Engineer: The target is a STAS/SEC14 domain-containing protein from Pontibacter: MKNELDYLLYGLDSSKKLLYSKWAMPIGSQQYKNGLQQLAQLIHNNEIQLWIHESRRMNELSMEDQKWTTEVLALVLTQTNLKHIAIVRPADISHTAPGNSLREKAYRIYGKNVGIEFFDTTEEAKAWILPHLQHYKLPALSTPVSLD

The starting design is an 83-residue minibinder: SFVEFVIKVYNIAKDNGLLDFFKEDFDYSDVIFIMQVLIEAVKEGNPDIDSEYIIKKIEERIKLTEEHKEKLKEIIELLKKIQ

The two are predicted to dock like this:
């Protein structure tokens, strides 16, 4: 089946068990859920341990989408080999609501199973997740192929 | 698929009241642990897995009341059918 996810770009480096992904445009709720489910499938299928996700273009999540993220997506990801997630998205800008931010929930949930951190730039994320590979170039980004 | 399977297990637990019932007593990380044990038990493809065994695995980390155990038994029986 052909991939209809033109809003999502990704690249894999199998030797590093690394996934690099990016929202190519501002996205809505359904695109968010569909794109993340596809990324989770890639993480599982390729035994990914390190994930850098560039999400600076993402619109503010509804409370329902935040609940889905913490209840459904988190459950899925904790069933994979994932060890570290670096999110490229400023933690304290308009993307977080007071007192119920996705960041705060992520730390509570993932902190026992997966190391997750938030960064302003992709270079900062890379430095954190691959600290011994300063000159490493992230894999090229392309549109995903349909998941079977 | 893997993602669809996990979501199916989650929805069965949610639709049958497990998640709302347990959230009153446990934090997110404990609820996720309970779900992880359930998913792994079903994913192993062993239809003979006893609900008492699964509950015992959960109790290695989380103290359960009899009411919690009865709810889990209901959900485990439903999950065995989705193998």
């Amino acid at each position: 089946m052909k991939n209809e996810l033109d809003y999502l770009l990704y690249g894999l480096d199998s030797s590093k068990k690394l996934l690099y992904s990016k929202w190519a445009m501002p996205i809505g709720s359904q695109q968010y859920k569909n794109g993340l489910q596809q990324l989770a499938q890639l993480i599982h299928n390729n035994e990914i341990q390190l994930w850098i996700h560039e999400s600076r273009r993402m619109n503010e999540l509804s409370m329902e989408d935040q609940k889905w993220t913490t209840e459904v997506l988190a459950l899925v990801l904790t069933q994979t080999n994932l060890k570290h997630i670096a999110i490229v998205r400023p933690a304290d800008i308009s993307h977080t609501a007071p007192g119920n931010s996705l960041r705060e929930k992520a730390y509570r949930i993932y902190g026992k199973n997966v190391g997750i951190e938030f960064f302003d730039t992709t270079e900062e994320a890379k430095a954190w997740i691959l600290p011994h590979l300063q000159h490493y170039k992230l894999p090229a980004l392309s549109t995903p192929v349909s998941l079977d | 698929s893997f993602v669809e399977f996990v979501i199916k297990v989650y929805n069965i637990a949610k639709d049958n009241g497990l998640l709302d019932f347990f959230k009153e007593d446990f934090d997110y990380s404990d609820v996720i642990f309970i779900m992880q044990v359930l998913i792994e038990a079903v994913k192993e493809g062993n239809p003979d897995i006893d609900s008492e065994y699964i509950i015992k695995k959960i109790e290695e980390r989380i103290k359960l009341t009899e009411e919690h155990k009865e709810k889990l038994k209901e959900i485990i029986e439903l999950l065995k059918k989705i193998q």

How does it sit?

Analyst: All structures here are computed, and each effect comes from a model's assessment of the interface, not from measurement. Binder helix 1 lays Phe2, Val3, Val6, Ile7 and Tyr10 across a largely helical target surface that includes Gln37, Val72, Leu75 and Val76. From helix 3, binder Met35 and Ile39 also meet target Leu75, while binder Lys23 in helix 2 pairs with target Glu71.

Engineer: The first trial is Y28D, in helix 3, where binder Tyr28 rests against target Ile109. What happens?

Analyst: Predicted affinity is higher, and this becomes the incumbent. Asp28 still touches target Ile109, and binder Ile32 gains contact with target Leu75. Shedding the bulky ring may let the helix settle better.

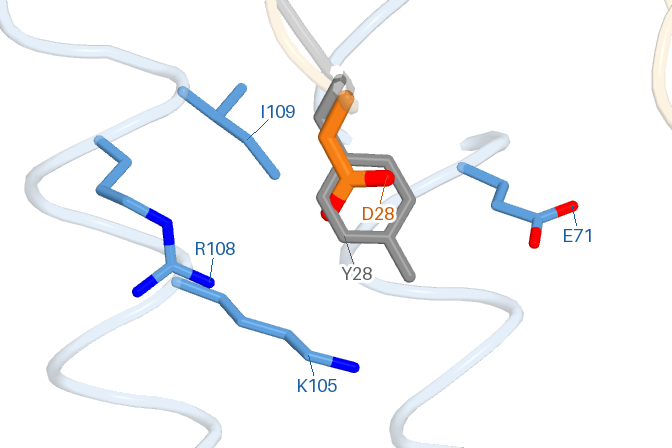
Y28D near target Glu71, Lys105, Arg108 and Ile109, with the old side chain gray, the new one orange and target residues blue. Only one of the repeated predictions is pictured each time, with dashes for its possible hydrogen bonds; only those that persist from model to model count as bonds in the text.

Engineer: Binder Arg61, in helix 4, lies near the like charge of target Lys112. What about R61K?

Analyst: Predicted affinity is about the same, so Arg61 stays. Lysine is also positive, and any repulsion presumably persists.

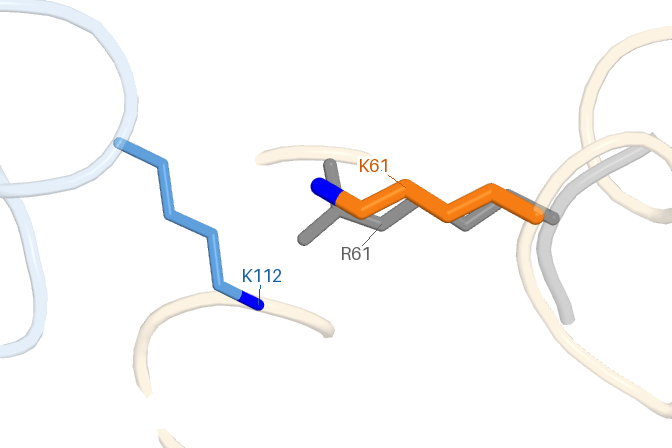
R61K beside target Lys112.

Engineer: M35I changes the helix 3 methionine lying against target Leu75.

Analyst: It is predicted to destabilize the complex greatly. Ile35 still meets that leucine, so the contacts don't explain the drop. A side chain branched near the backbone may fit less well than flexible methionine.

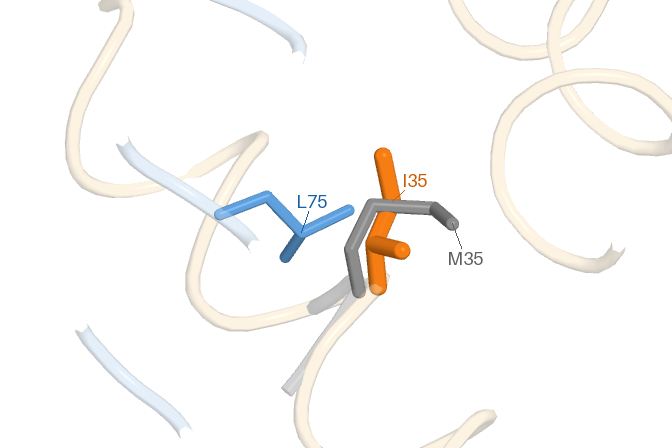
M35I beside target Leu75.

Engineer: And I39A? Binder Ile39, a turn further along, touches target Leu75 and Gln79.

Analyst: This is predicted to stabilize the complex, and it joins Y28D in the incumbent. Ala39 keeps only target Gln79. Binder Val6 now reaches that glutamine too, binder Ser29 meets target Lys112, and binder Ile32 shifts from target Leu75 to Glu71, though binder Gln36 loses its hydrogen bond to target Thr78. The smaller side chain seems to let the helices reseat.

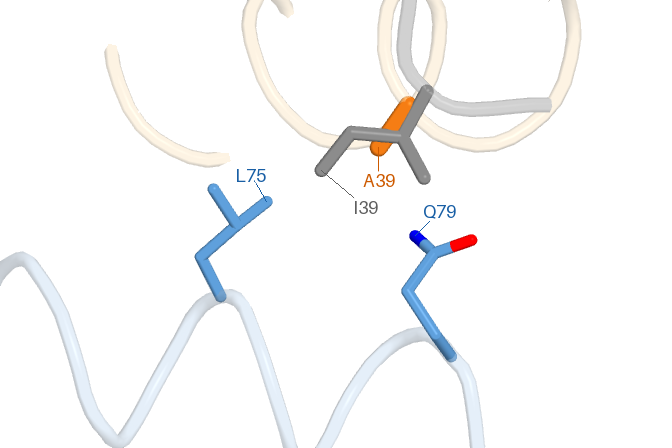
I39A with target Leu75 and Gln79.

Engineer: Next door, binder Glu40 only grazes target Gln79. What does E40I do?

Analyst: Predicted affinity is far lower. Ile40 remains marginal, but binder Val6 and Gln36 lose contacts with target Gln79, and binder Ser29 leaves target Lys112, despite new hydrogen bonds elsewhere. Glutamate may help indirectly, by supporting the shape or placement of helix 3.

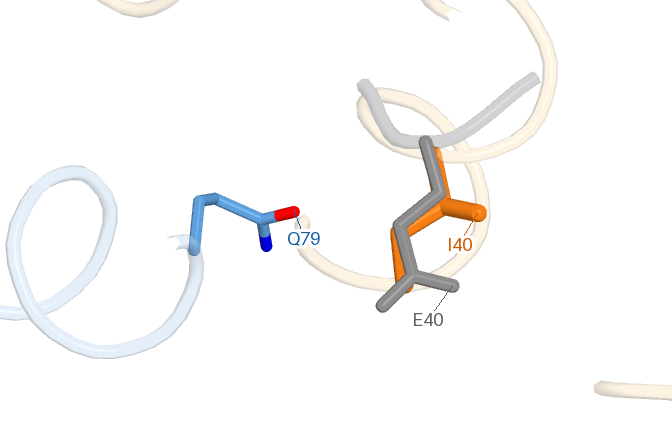
E40I beside target Gln79.

Engineer: E4N removes a negative charge in binder helix 1 that sits near target Asp148.

Analyst: Predicted affinity hardly moves, and Glu4 is retained. Asn4 just brushes target Gln37. The repulsion it relieves was probably minor.

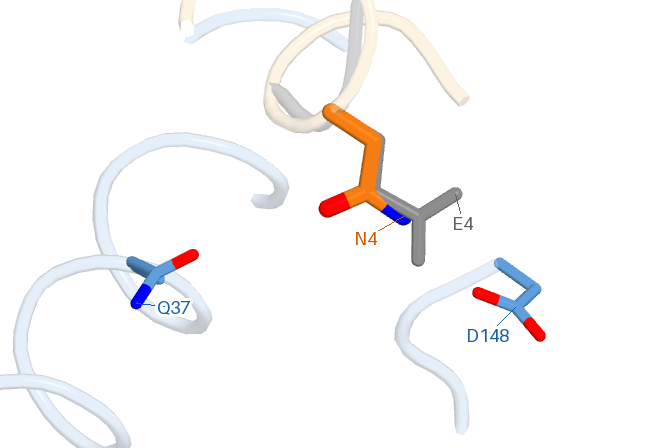
E4N with target Gln37 and Asp148.

Engineer: What about V6Q? Binder Val6 nestles among target Leu75, Val76 and Gln79.

Analyst: The mutation is predicted to destabilize the complex severely. Gln6 hydrogen-bonds to target Gln79 but gives up the leucine and valine, and binder Ile7 loses target Val72. A polar bond apparently cannot repay the lost hydrophobic packing.

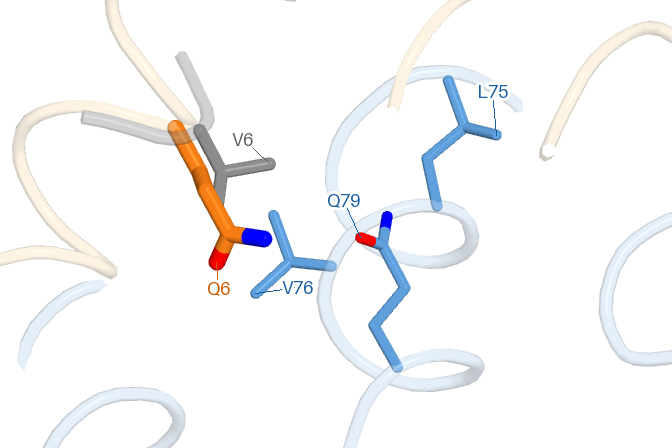
V6Q with target Leu75, Val76 and Gln79.

Engineer: Binder Ile7 contacts target Gln37 and Val72. How does I7P fare?

Analyst: Predicted affinity is much lower. Pro7 touches target Val72 and Val76, but binder Val3 loses target Gln37 and its backbone hydrogen bond to target Gln41, and binder Tyr10 leaves target Leu75. Proline lacks the amide hydrogen a helix needs and likely distorts helix 1.

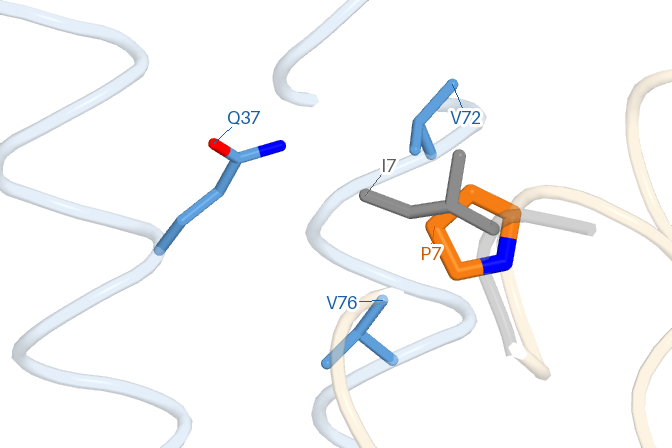
I7P with target Gln37, Val72 and Val76.

Engineer: F2Y adds a hydroxyl to binder Phe2, whose ring sits among target His44, Val76, Gln79 and Thr80.

Analyst: That is predicted to destabilize the complex greatly. Tyr2 hydrogen-bonds to the target backbone at Val76 and Gln79, but no longer packs against Val76. Binder Val6 loses target Gln79, and binder Tyr10 loses target Leu75. Accommodating the hydroxyl may displace the ring and its helix.

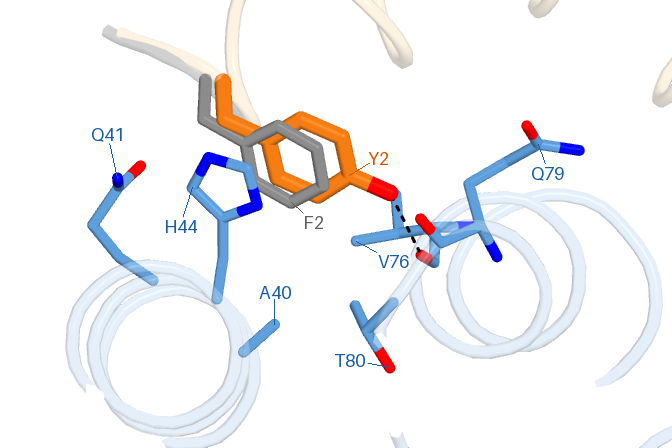
F2Y among target Ala40, Gln41, His44, Val76, Gln79 and Thr80.

Engineer: Back at binder Ile7, against target Gln37 and Val72, what does I7M give?

Analyst: Predicted affinity is essentially unchanged, so Ile7 remains. Met7 keeps the same partners, suggesting that another hydrophobic residue will serve if it suits a helix.

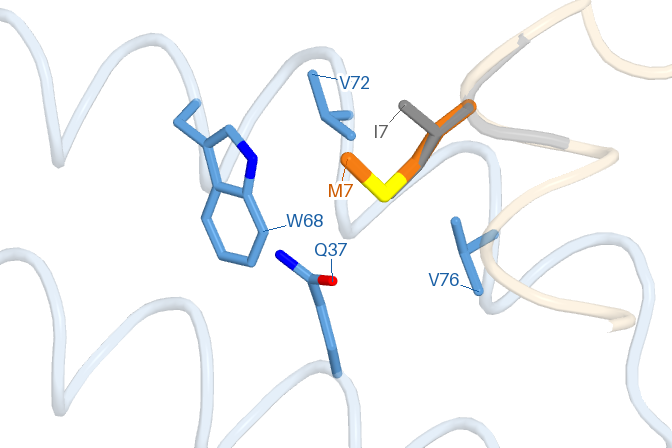
I7M with target Gln37, Trp68, Val72 and Val76.

Engineer: In the incumbent, binder Asp28 touches target Ile109 and forms a salt bridge with target Arg108. What about D28M?

Analyst: Predicted affinity stays level, and Asp28 is kept. Met28 loses the salt bridge but lies against target Glu71 and Ile109. Added packing may offset the lost charge pair, or the earlier gain may owe more to removing tyrosine than to adding charge.

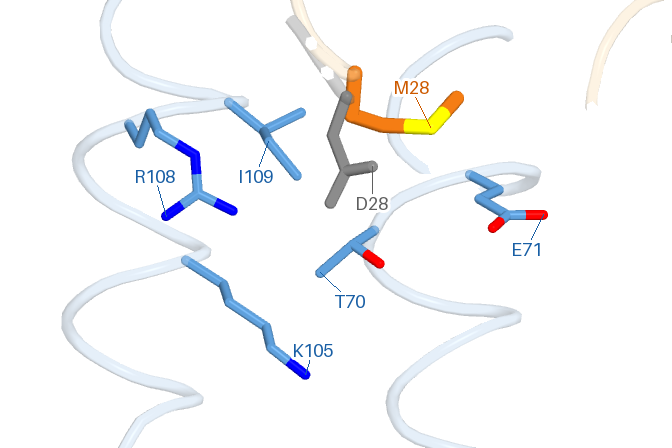
D28M with target Thr70, Glu71, Lys105, Arg108 and Ile109.

Engineer: K23Y replaces the binder lysine that forms a salt bridge with target Glu71 but also sits near target Lys67.

Analyst: Predicted affinity is lower. Tyr23 packs against target Glu71 and hydrogen-bonds to it, while binder Ser29 moves from target Lys112 to Arg108. The salt bridge seems worth more than relief from the neighboring positive charge.

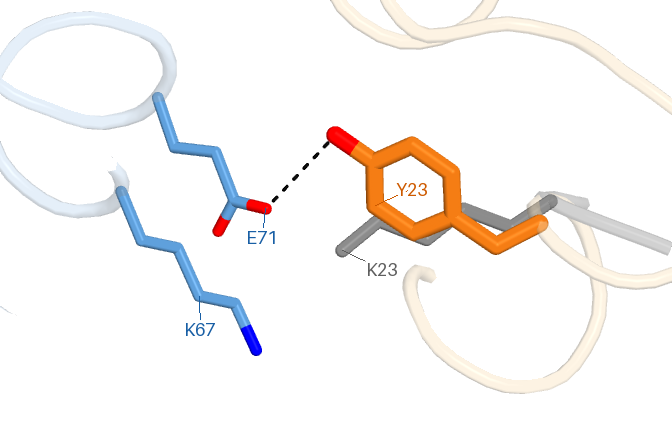
K23Y with target Lys67 and Glu71.

Engineer: What does M35N do, where binder Met35 meets target Leu75?

Analyst: It is predicted to destabilize the complex sharply. Asn35 still touches the leucine, but binder Asp28 and Ser29 lose their packing with target Ile109 and Lys112, respectively. A short polar amide is probably a poor substitute for methionine's long nonpolar chain.

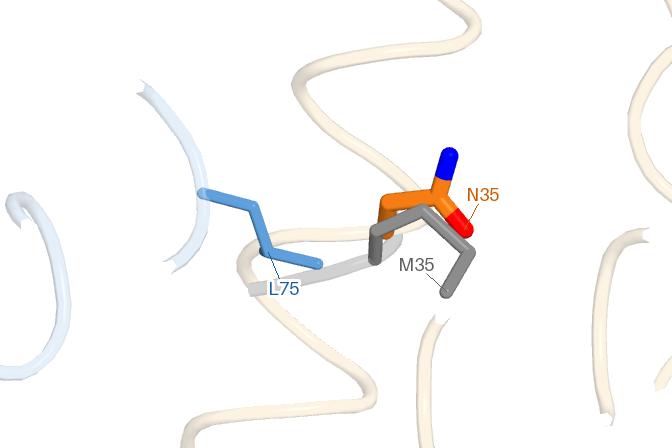
M35N beside target Leu75.

Engineer: And E40P, at the binder glutamate that skims target Gln79?

Analyst: Predicted affinity is far lower. Pro40 makes fuller contact with that glutamine, yet binder Asp28 loses target Arg108 and Ile109, and binder Ser29 loses target Lys112. Both proline and isoleucine may disturb helix 3, with effects reaching its other end.

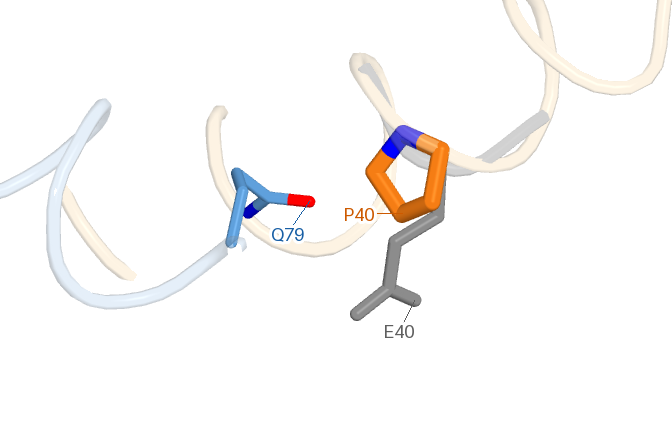
E40P beside target Gln79.

Engineer: M35W puts a large aromatic in place of the binder methionine against target Leu75.

Analyst: Predicted affinity is much lower. Trp35 keeps that contact, but binder Tyr10 loses target Leu75 and binder Val6 loses target Gln79. The ring may crowd out helix 1. With branched, polar and bulky replacements all costly, methionine's slim, flexible shape appears to matter.

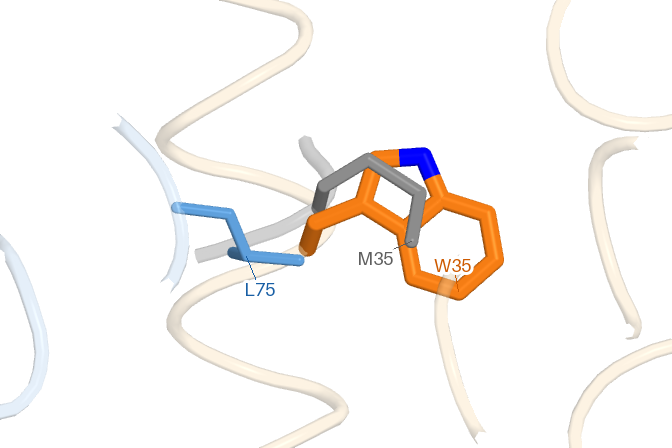
M35W beside target Leu75.

Engineer: Binder Ser1, in the loop before helix 1, scarcely reaches target Gln41 in the incumbent. What about S1P?

Analyst: There is no appreciable change in predicted affinity, and Ser1 stays. Pro1 is equally peripheral, and at the chain's tip it probably has little structure to disrupt.

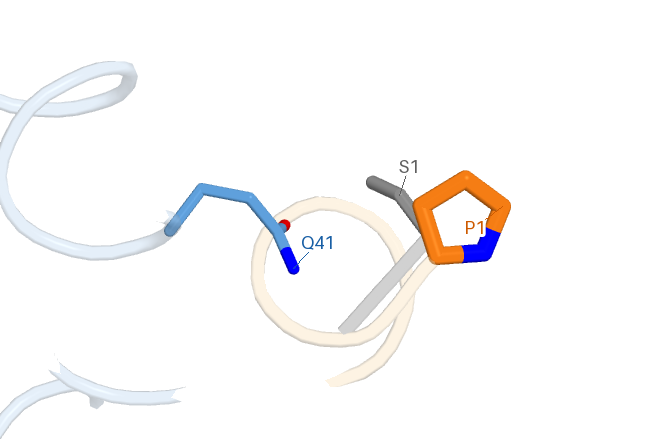
S1P beside target Gln41.

Engineer: F2W enlarges the binder ring lying against target His44, Val76, Gln79 and Thr80. What follows?

Analyst: It is predicted to destabilize the complex, though less than tyrosine. Trp2 keeps those partners and binder Val3 gains target Val76, but the backbone hydrogen bond between binder Gln36 and target Gln79 disappears. The site seems best sized for phenylalanine.

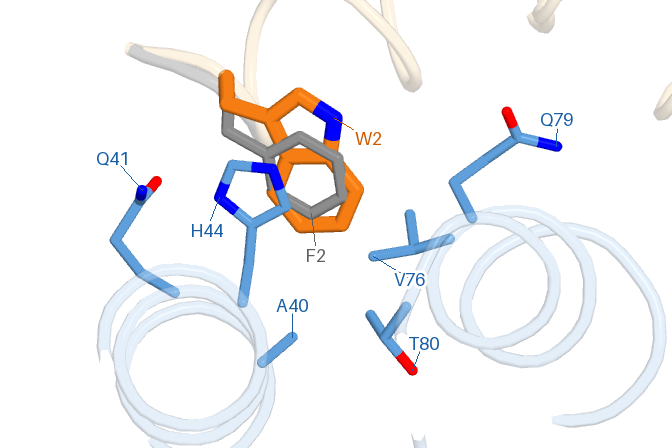
F2W among target Ala40, Gln41, His44, Val76, Gln79 and Thr80.

Engineer: Which design is best overall?

Analyst: Y28D+I39A, with a confidently modelled interface and far higher predicted affinity than the start: SFVEFVIKVYNIAKDNGLLDFFKEDFDDSDVIFIMQVLAEAVKEGNPDIDSEYIIKKIEERIKLTEEHKEKLKEIIELLKKIQ

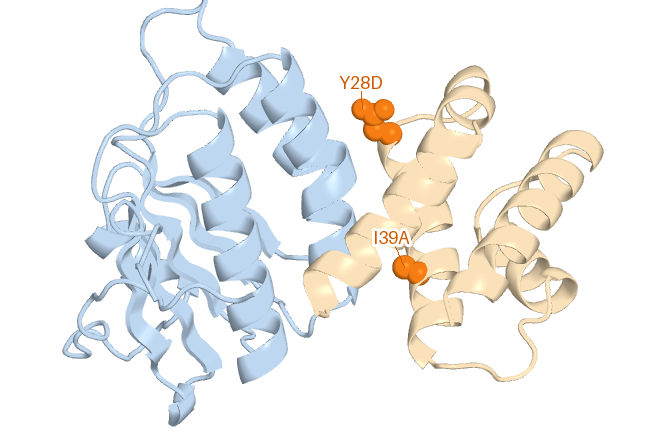
The final complex, with the target pale blue, the binder pale orange and the side chains changed by Y28D+I39A as orange spheres.

Engineer: What does this target want from a binder?

Analyst: The predictions favor nonpolar cover over target Val72, Leu75 and Val76. On the binder, that means phenylalanine at 2, valine at 6, isoleucine or methionine at 7 and methionine at 35. Binder Val3 and Tyr10 add contacts, though no trial varies them. Target Glu71 is better paired with lysine than tyrosine at binder position 23.

Along binder helix 3, they favor aspartate or methionine at 28, a small alanine at 39 and the original glutamate at 40. Binder positions 1, 4 and 61 tolerate the mutations tried. The things to avoid are proline within the contacting helices, polar groups at 2, 6 or 35, a larger ring at 2, bulk at 35, and isoleucine at 35, 39 or 40.